Interviewer: The target is a bacterial DUF4258 domain-containing protein: MAEVLPLNPSPEDMARHVNRLAEDSKNVVITHHARDRMGERRITSRHLMTCLRKGRVIEGPYKAVNGDWRCTMVRAVSGMDITAAIAVNFEDDLIVVTVF

The starting antibody Fv, numbered sequentially along each chain, is: VH: QVQLPESGPRLVKPSETLSLTCSVSGESISDPFASWTWIRQHPGKGLEWIGNIDFVGDTDYSPSLKTRLTISIDTSKNQFYLRLNSATAADTAVYYCARFLYGYPGRKGGIDAIDVWGQGTTVTVSS VL: DIVMTQSPLSLPVTPGEPASISCRSSQSLLDENGDNFLDWYLQKPGQSPQLLIYLASNRFSGVPDRFSGSGSGTYFTLKISRVEAEDVGVYYCMQSYKKPYTFGQGTKVEIK

Computed backbone of the complex, before any changes:
């Protein structure tokens, strides 16, 4: 049975949800802005996926006006912190809006 | 509800530094989904993007201004700033601060546009 | 830099009639996800610009449905189905596909 996000998720609840969804890369959508930022910061798709799969929530979760959940994930990868601002829609798409 | 008033000197002498402050109210400047943006409008001309800064301090600058330009942010004051060194008459313009919201494909709620503009402040560079 | 070219630069209109403004970019604004990074803004006299249309065809919240955007790649159009007196001002397209972000020259719409 798939784990359901609680009505008022904690940062830990959101991290587990994101980590699970990111196991299948087909759930991950990378925006145009995020791709540009990745190129500028030399953040690879591997770095990003590690952040999504193993990272923790440092900001949020909170519900956006459109009903999507938003948070910021972080993970230390290869000696640098990879930070990603993401949205999770009701259909469980993980949308990477930007990276830092 | 979100407001972005600009402030700073309206008259700047040539060769001096043009300095402006944008005070963000109605929301926190520490928004991972936004870039805080400076735009200017020369007299009788159109709009020019100057640059932006995100809440962690990463900047993007217009190449034509990059060597003279600094954009900075102070999240504890909910403000971001414009400094343009070595001002010339060509820098005379109305200056706007603005919020650029990043969105995501095919979704309501994300826009990839400037959704809020300040009221603008006129800066004249003259002797 | 991506050059944005608007036409016409001046558009006198009669209230109640349609209006159309075009915007051409020197490079495609279409990304790998199928989105066109082209926005439309209106600057009414004495005011700051305001967002009308984002991602080529999406009306921003509160924008009347007489405004519509269309186009893809390098050619885009803003249409006003029935111009009202409050629609006067300067219309700008802007691309946010590639930095530096750039605006068209503006189209001044005024009642004749």
């Amino acid at each position: 049975m798939a784990e359901v996000l609680p009505l008022n998720p904690s940062p830990e609840d959101m991290a587990r949800h994101v980590n699970r969804l990111a196991e299948d890369s087909k759930n991950v959508v990378i925006t145009h802005h995020a791709r540009d930022r990745m190129g500028e910061r030399r953040i690879t798709s591997r770095h990003l996926m590690t952040c999504l799969r193993k990272g923790r929530v440092i900001e949020g979760p909170y519900k956006a006006v459109n009903g999507d959940w938003r948070c910021t994930m972080v993970r230390a990868v290869s000696g640098m912190d990879i930070t990603a601002a993401i949205a999770v829609n009701f259909e469980d798409d993980l949308i990477v809006v930007t990276v830092f | 509800q979100v407001q972005l008033p600009e402030s700073g000197p309206r008259l700047v002498k040539p060769s001096e530094t043009l300095s402006l402050t944008c005070s963000v109210s109605g929301e926190s400047i520490s928004d991972p989904f936004a870039s805080w943006t400076w735009i200017r409008q020369h007299p009788g001309k159109g709009l020019e993007w100057i640059g932006n800064i995100d809440f962690v301090g990463d900047t993007d600058y217009s190449p034509s201004l990059k060597t003279r330009l600094t954009i900075s942010i102070d999240t504890s004051k909910n403000q971001f700033y414009l400094r343009l060194n070595s001002a010339t008459a060509a820098d005379t313009a109305v200056y706007y601060c603005a919020r650029f919201l990043y969105g995501y494909p095919g979704r309501k709620g994300g826009i990839d546009a400037i959704d809020v503009w300040g009221q603008g402040t006129t800066v004249t560079v003259s002797s | 830099d991506i050059v944005m070219t608007q036409s016409p630069l001046s558009l006198p209109v009669t209230p109640g009639e349609p209006a159309s403004i075009s915007c051409r970019s020197s490079q495609s604004l279409l990304d790998e996800n199928g989105d066109n990074f082209l926005d439309w803004y209106l600057q009414k006299p004495g005011q700051s610009p305001q967002l009308l249309i984002y991602l080529a065809s999406n009306r921003f919240s509160g924008v009347p449905d007489r405004f519509s955007g269309s186009g893809s790649g390098t050619y885009f159009t803003l249409k006003i189905s029935r111009v009202e007196a409050e629609d006067v001002g300067v219309y700008y397209c802007m691309q946010s596909y590639k930095k530096p972000y750039t605006f068209g020259q503006g189209t001044k719409v005024e009642i004749k």

Designer: Every structure and outcome here is predicted, and none comes from a binding measurement.

Interviewer: The first step is light Tyr97Arg, in CDR-L3. What happens?

Designer: The model makes it less likely to bind. The tyrosine packs against target His32 and hydrogen-bonds to it through its backbone. Arginine still packs there but loses that bond, which may outweigh a new contact between heavy Tyr102 and target Val97. The starting sequence remains the working design.

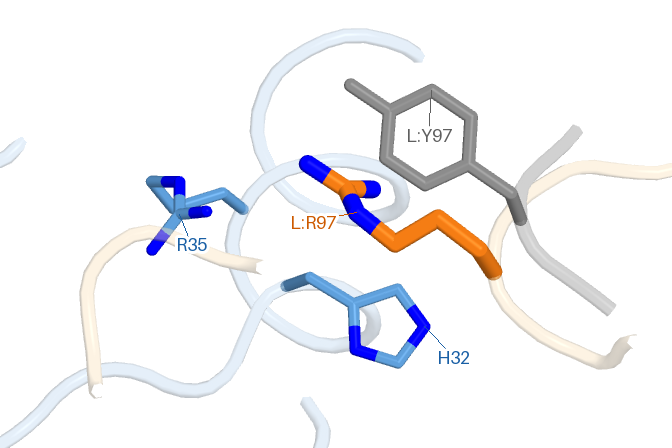
Light Tyr97Arg near target His32 and Arg35, with the old side chain gray, the new one orange and target residues blue. Each close-up shows one of several predicted models, with close polar atoms joined by dashes; a bond that most other predictions lack is treated as absent in the text.

Interviewer: What about heavy Tyr102Asp, in CDR-H3?

Designer: Binding becomes far less likely, by the model. Tyr102 rests against target His33, and with aspartate there is no reliable placement to examine. A short, charged side chain is probably a poor substitute for that broad ring.

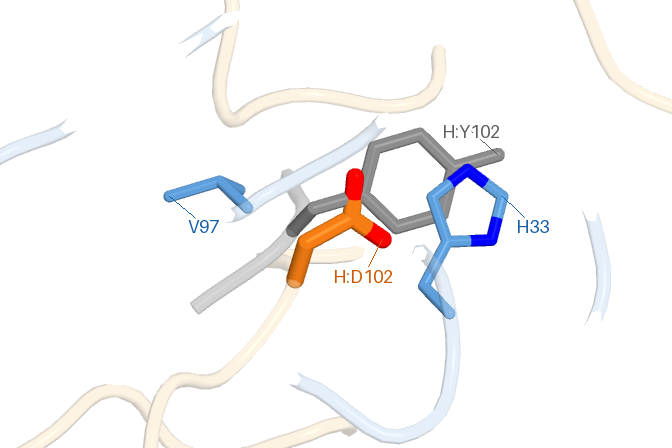
Heavy Tyr102Asp with target His33 and Val97.

Interviewer: Next come three heavy mutations: Phe33Leu in CDR-H1, Asp58Ser in CDR-H2 and Gly103Ser in CDR-H3.

Designer: That variant is predicted to be much less likely to bind. Phe33 covers target Arg70, Ala85, Ile86 and Val97, whereas leucine reaches only Arg70 and Val97. Ser58 reduces a salt bridge with target Arg41 to a hydrogen bond, and position 103 only grazes the target either way. This step alone cannot divide the blame.

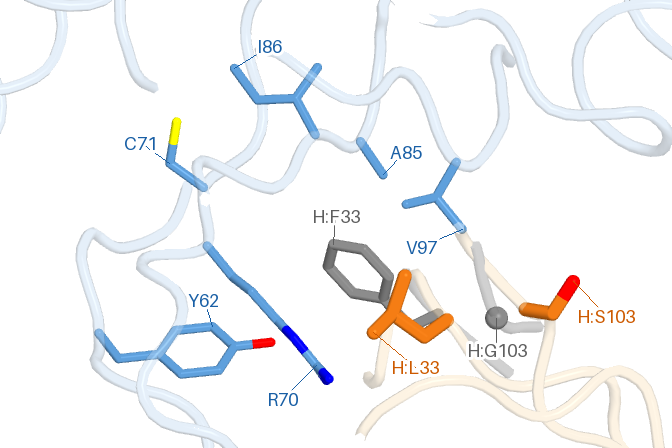
Heavy Phe33Leu and Gly103Ser with target Arg70, Ala85, Ile86 and Val97.

Interviewer: And heavy Tyr102Gln and Tyr104Arg, both in CDR-H3, with light Tyr97Arg?

Designer: The modelled chance of binding drops sharply. Heavy Tyr104 ordinarily hydrogen-bonds to target Asn66 and Asp68 and packs against Asp68, Ala87, Ile95 and Val97. The variant cannot be placed with confidence, so its contacts are unknown, but removing three interface rings together plausibly costs too much packing.

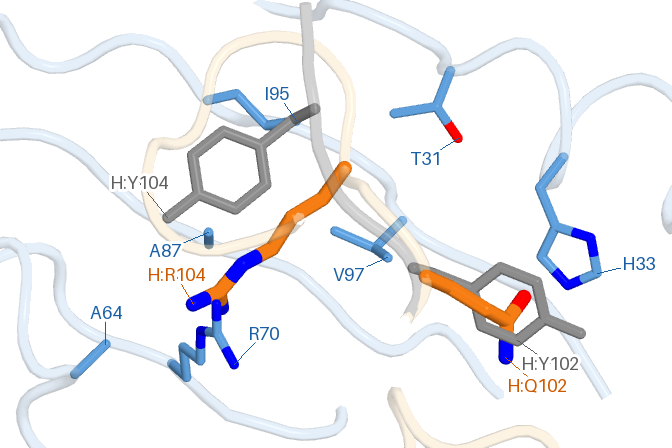
Heavy Tyr104Arg and Tyr102Gln, laid onto the earlier design's pose, with target His33, Ala87, Ile95 and Val97.

Interviewer: How does heavy Phe33Glu with heavy Tyr102Arg fare?

Designer: It is far less likely to bind, by the model. Glu33 forms a salt bridge with target Arg70 but gives up the ring's packing, while Arg102 still touches target His33. Elsewhere, light Lys99 pairs with target Glu40 and heavy Pro105 leaves target Val29. The new charge pairs apparently cannot replace the lost nonpolar contact.

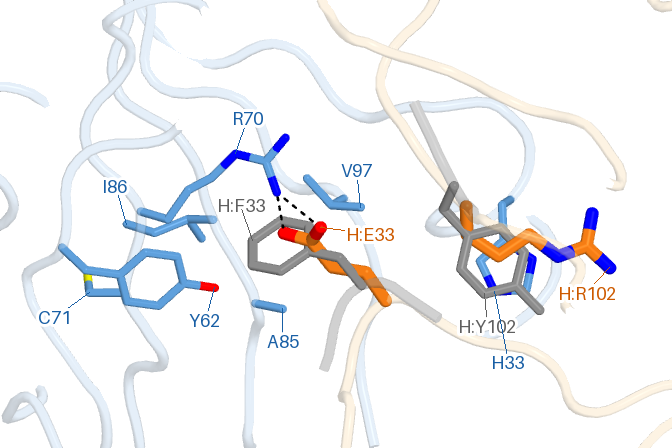
Heavy Phe33Glu and Tyr102Arg with target His33, Arg70, Ala85 and Val97.

Interviewer: What does light Tyr97Asp do?

Designer: It lowers the predicted likelihood of binding. Aspartate keeps the backbone bond to target His32 and adds another hydrogen bond, but no longer packs on it. Light Asp31 also loses His32, light Asn33 loses its bond to the backbone of target Ile30, and heavy Tyr104 stops packing on target Asp68. One extra bond seems a poor trade for that loosening.

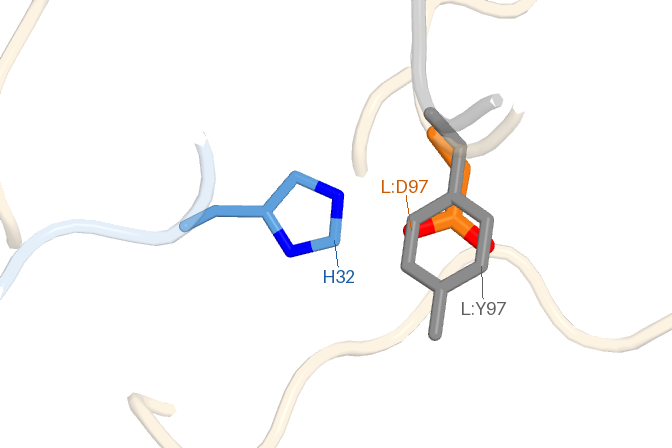
Light Tyr97Asp beside target His32.

Interviewer: Suppose the heavy chain takes Phe33Glu, Tyr102Phe and Tyr104Phe.

Designer: The model finds binding much less likely. Glu33 pairs with target Arg70 and touches Val97, but misses Ala85 and Ile86. Phe102 keeps target His33. Phe104, lacking a hydroxyl, loses both hydrogen bonds and packs on target Thr31 and Ile95. Contacts with target Phe100 and His32 thin out too, so several losses could contribute.

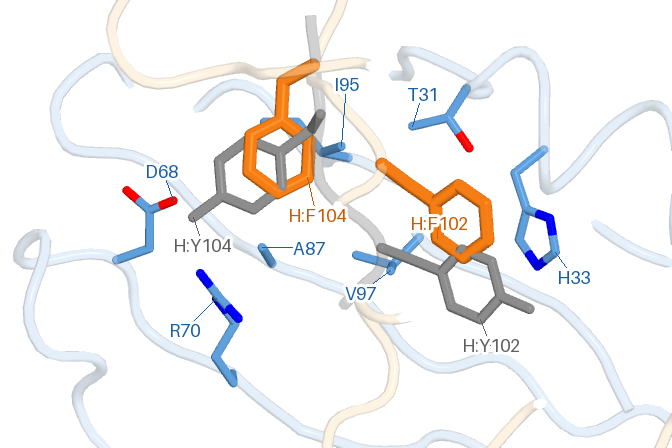
Heavy Tyr104Phe and Tyr102Phe with target Thr31, His33, Asp68 and Ile95.

Interviewer: What about heavy Asp54Tyr, in CDR-H2?

Designer: This one is more likely to bind, by the model, and becomes the working design. The aspartate touches target Phe100; tyrosine instead packs on target His33 and Arg37, whose flat side chains probably suit a ring. Light Lys99 exchanges an unfavorable closeness to Arg37 for a salt bridge with target Glu40. The gain comes despite heavy Asp60 losing its bridge to Arg37 and heavy Pro105 leaving target Val29.

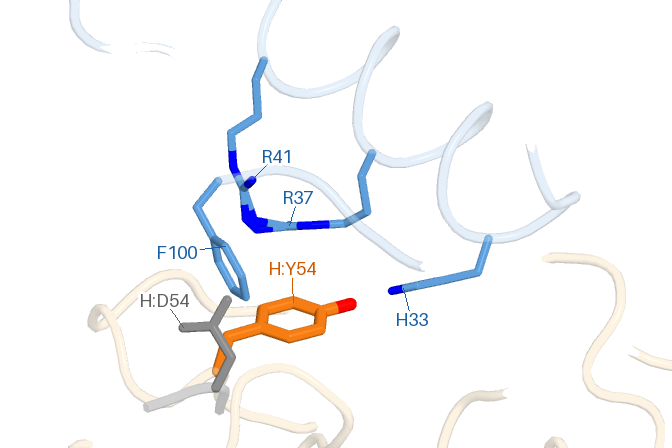
Heavy Asp54Tyr with target His33, Arg37, Arg41 and Phe100.

Interviewer: Then heavy Pro32Phe in CDR-H1, with heavy Phe55Leu in CDR-H2?

Designer: Binding is predicted to be more likely, and both mutations join the working design. In that design's predecessor, both original residues touch target Phe100. Phe32 keeps that contact and also spans target Glu59 and Thr72. Leu55 makes no lasting contact, but heavy Tyr54 now reaches Phe100, while heavy Tyr104 stops packing on target Asp68. Broader coverage of the target's strands may explain the gain, though neither mutation is tested alone.

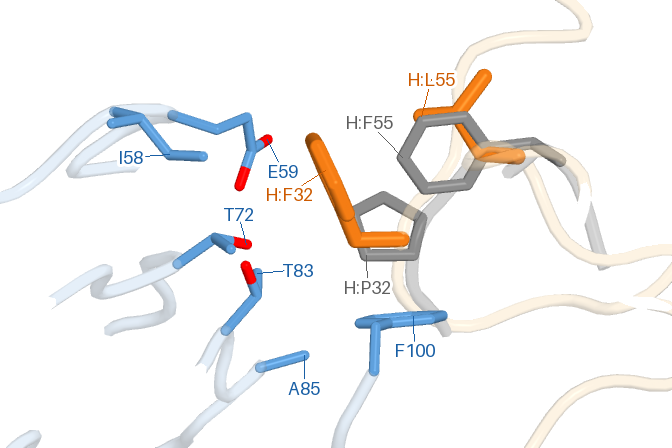
Heavy Pro32Phe and Phe55Leu with target Glu59, Thr72 and Phe100.

Interviewer: How about heavy Gly103Lys, Arg107Lys and Lys108Arg, all in CDR-H3?

Designer: Together they make binding far less likely in the model. Lys103, like glycine, hardly meets the target, and Lys107 loses the arginine's packing on target Phe90. Arg108 replaces a backbone bond to target Asn66 with other contacts to it, and adds a salt bridge to target Asp68. These contacts don't explain so large a drop. Losing glycine's flexibility might disturb the loop.

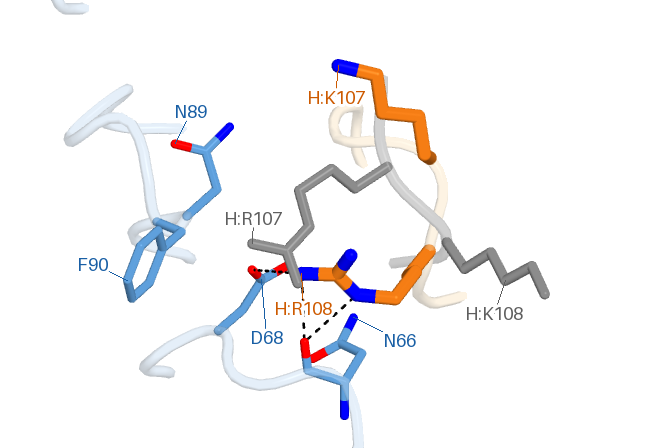
Heavy Lys108Arg and Arg107Lys with target Asn66, Asp68, Asn89 and Phe90.

Interviewer: And heavy Phe32Pro with heavy Asp58Leu?

Designer: The predicted chance of binding falls steeply. The restored proline touches target Glu59 and Phe100 but not Thr72. Asp58 by now forms salt bridges with target Arg37 and Arg41; leucine packs on Arg41 and Phe100 but can balance neither charge. Light Lys99 loses target Glu40 as well. The lost charge pairing and the smaller ring may both matter.

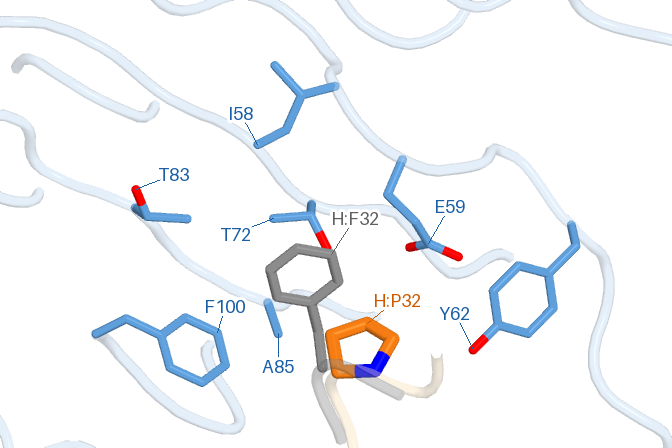
Heavy Phe32Pro with target Glu59, Thr72 and Phe100.

Interviewer: What comes of heavy Tyr102Trp with light Tyr97Ala?

Designer: The pair is less likely to bind, by the model. Tryptophan preserves the packing on target His33. Alanine holds the backbone bond to target His32 but is too short to pack against it. That is the visible loss, though tryptophan's bulk could also count.

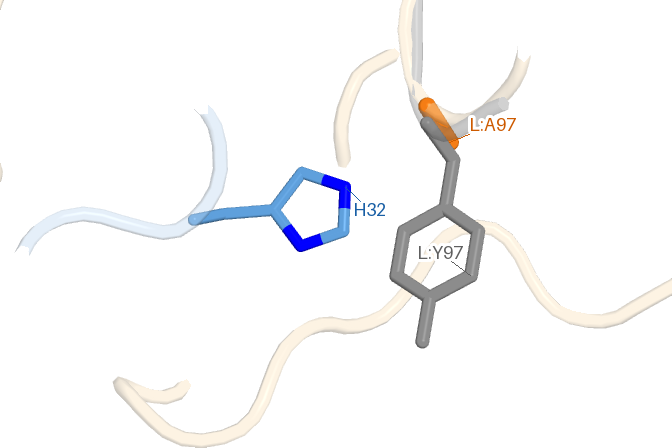
Light Tyr97Ala beside target His32.

Interviewer: And heavy Tyr102Arg with light Tyr97Gly?

Designer: Here the model makes binding much less likely. The contacts look similar: Arg102 touches target His33, and Gly97 keeps only the backbone bond to target His32. They don't account for the larger fall, although glycine's floppiness or the loss of an aromatic ring at 102 could.

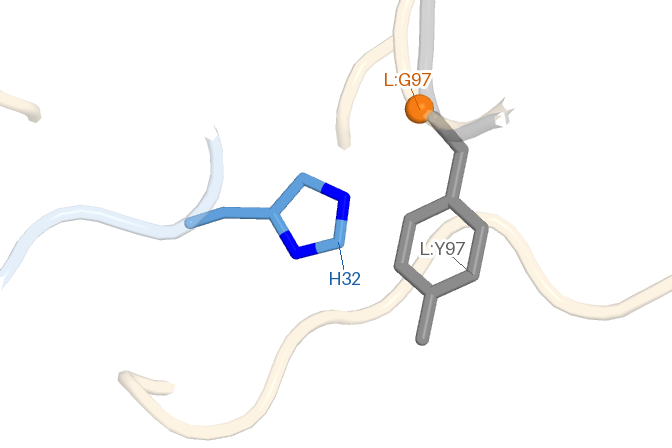
Light Tyr97Gly beside target His32.

Interviewer: What does heavy Phe33Leu do by itself?

Designer: It leaves the antibody far less likely to bind, by the model. Leucine again keeps target Arg70 and Val97 and loses Ala85 and Ile86. With the mutation isolated, the drop belongs to this position. Being hydrophobic is apparently not enough, and the patch seems to need the ring's breadth.

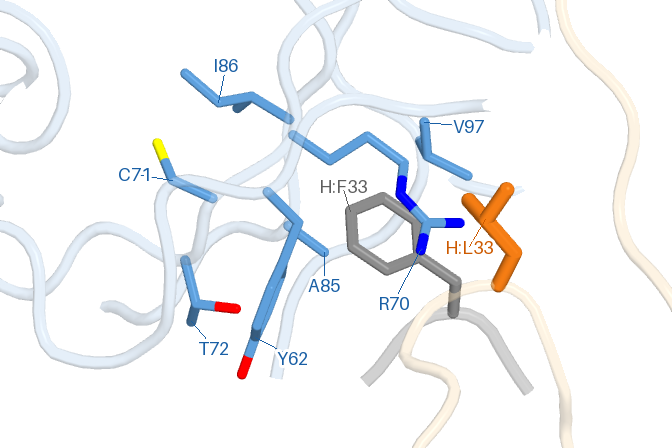
Heavy Phe33Leu with target Arg70, Ala85, Ile86 and Val97.

Interviewer: How about heavy Phe33Gln with heavy Gly103Leu?

Designer: Binding is again predicted to be much less likely. Glutamine hydrogen-bonds to target Arg70 and packs on it and Val97, but it too misses Ala85 and Ile86. Leu103 merely brushes Arg70, where glycine grazes target Thr31 and Val97. This fits a need for the ring at 33, though Leu103 may share the cost.

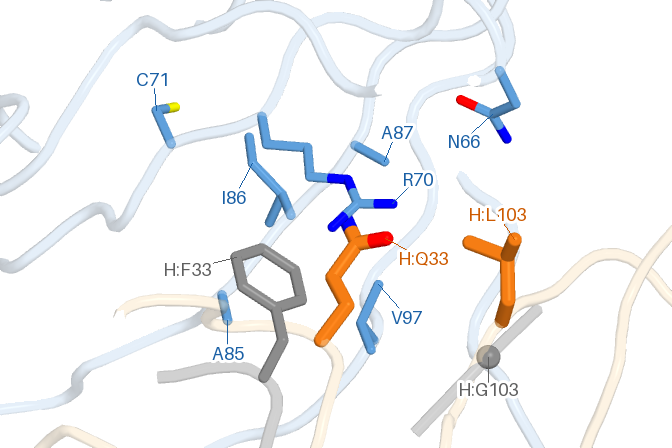
Heavy Phe33Gln and Gly103Leu with target Arg70, Ala85, Ile86 and Val97.

Interviewer: What about heavy Gly110Glu in CDR-H3, light Asp35Asn in CDR-L1 and light Tyr97Leu?

Designer: The combination is more likely to bind, by the model, and becomes the working design. Where glycine scarcely reaches target Arg70, Glu110 forms a salt bridge with it and hydrogen-bonds to target Asn66, despite lying near the like-charged Asp68. Leu97 keeps both the packing and the backbone bond at target His32. Light position 35 has no stable contact before or after.

Heavy Tyr104 trades its hydrogen bonds and target Ala87 for target Val29, heavy Arg107 packs on target Asn89, and light Glu32 gains a bond to His32. Adding a charge pair while Phe33 stays in place may help, but no mutation can be credited separately.

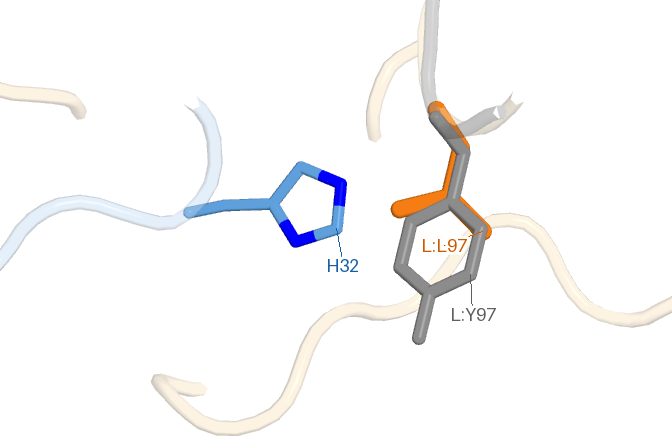
Light Tyr97Leu beside target His32.

Interviewer: Which design comes out best overall?

Designer: That last one, carrying heavy Pro32Phe, Asp54Tyr, Phe55Leu and Gly110Glu with light Asp35Asn and Tyr97Leu. By the model, it is far more likely to bind than the start, and its interface is confidently placed.

Its sequence is: VH: QVQLPESGPRLVKPSETLSLTCSVSGESISDFFASWTWIRQHPGKGLEWIGNIYLVGDTDYSPSLKTRLTISIDTSKNQFYLRLNSATAADTAVYYCARFLYGYPGRKGEIDAIDVWGQGTTVTVSS VL: DIVMTQSPLSLPVTPGEPASISCRSSQSLLDENGNNFLDWYLQKPGQSPQLLIYLASNRFSGVPDRFSGSGSGTYFTLKISRVEAEDVGVYYCMQSLKKPYTFGQGTKVEIK

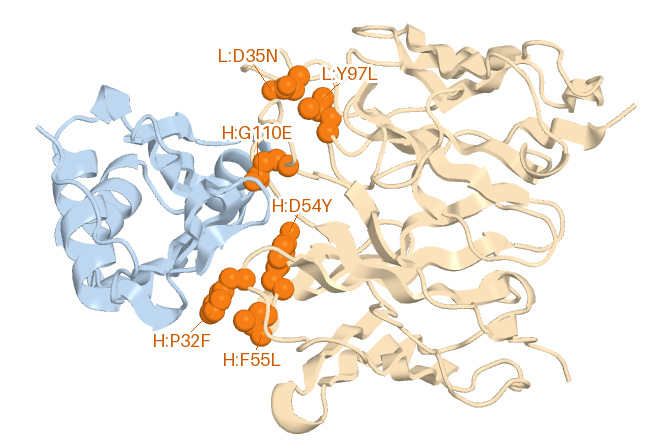
The final complex, with the target pale blue, the binder pale orange and side chains that differ from the start as orange spheres.

Interviewer: So what does this target want from a binder?

Designer: The predictions favor aromatic rings on its strands and beside its helix. The clearest cases are heavy Phe33 over target Ala85, Ile86 and Val97, and heavy Tyr54 against target His33, Arg37 and Phe100. Heavy Tyr102 is also favored at His33. With less direct support, so are heavy Phe32 near target Thr72 and heavy Tyr104 on target Ile95. Light position 97 seems to suit an uncharged side chain big enough to pack on target His32, with its backbone bond intact.

Around that packing, the best design matches charges: heavy Asp58 with target Arg37 and Arg41, heavy Glu110 with target Arg70, light Glu32 with target Arg35, and light Lys99 with target Glu40.

The predictions argue against trading ring packing for a polar contact, shrinking heavy Phe33, or putting a charge at heavy 102 or light 97. Heavy Gly103 is also safer left alone, since every variant replacing it fares much worse, though always alongside other mutations.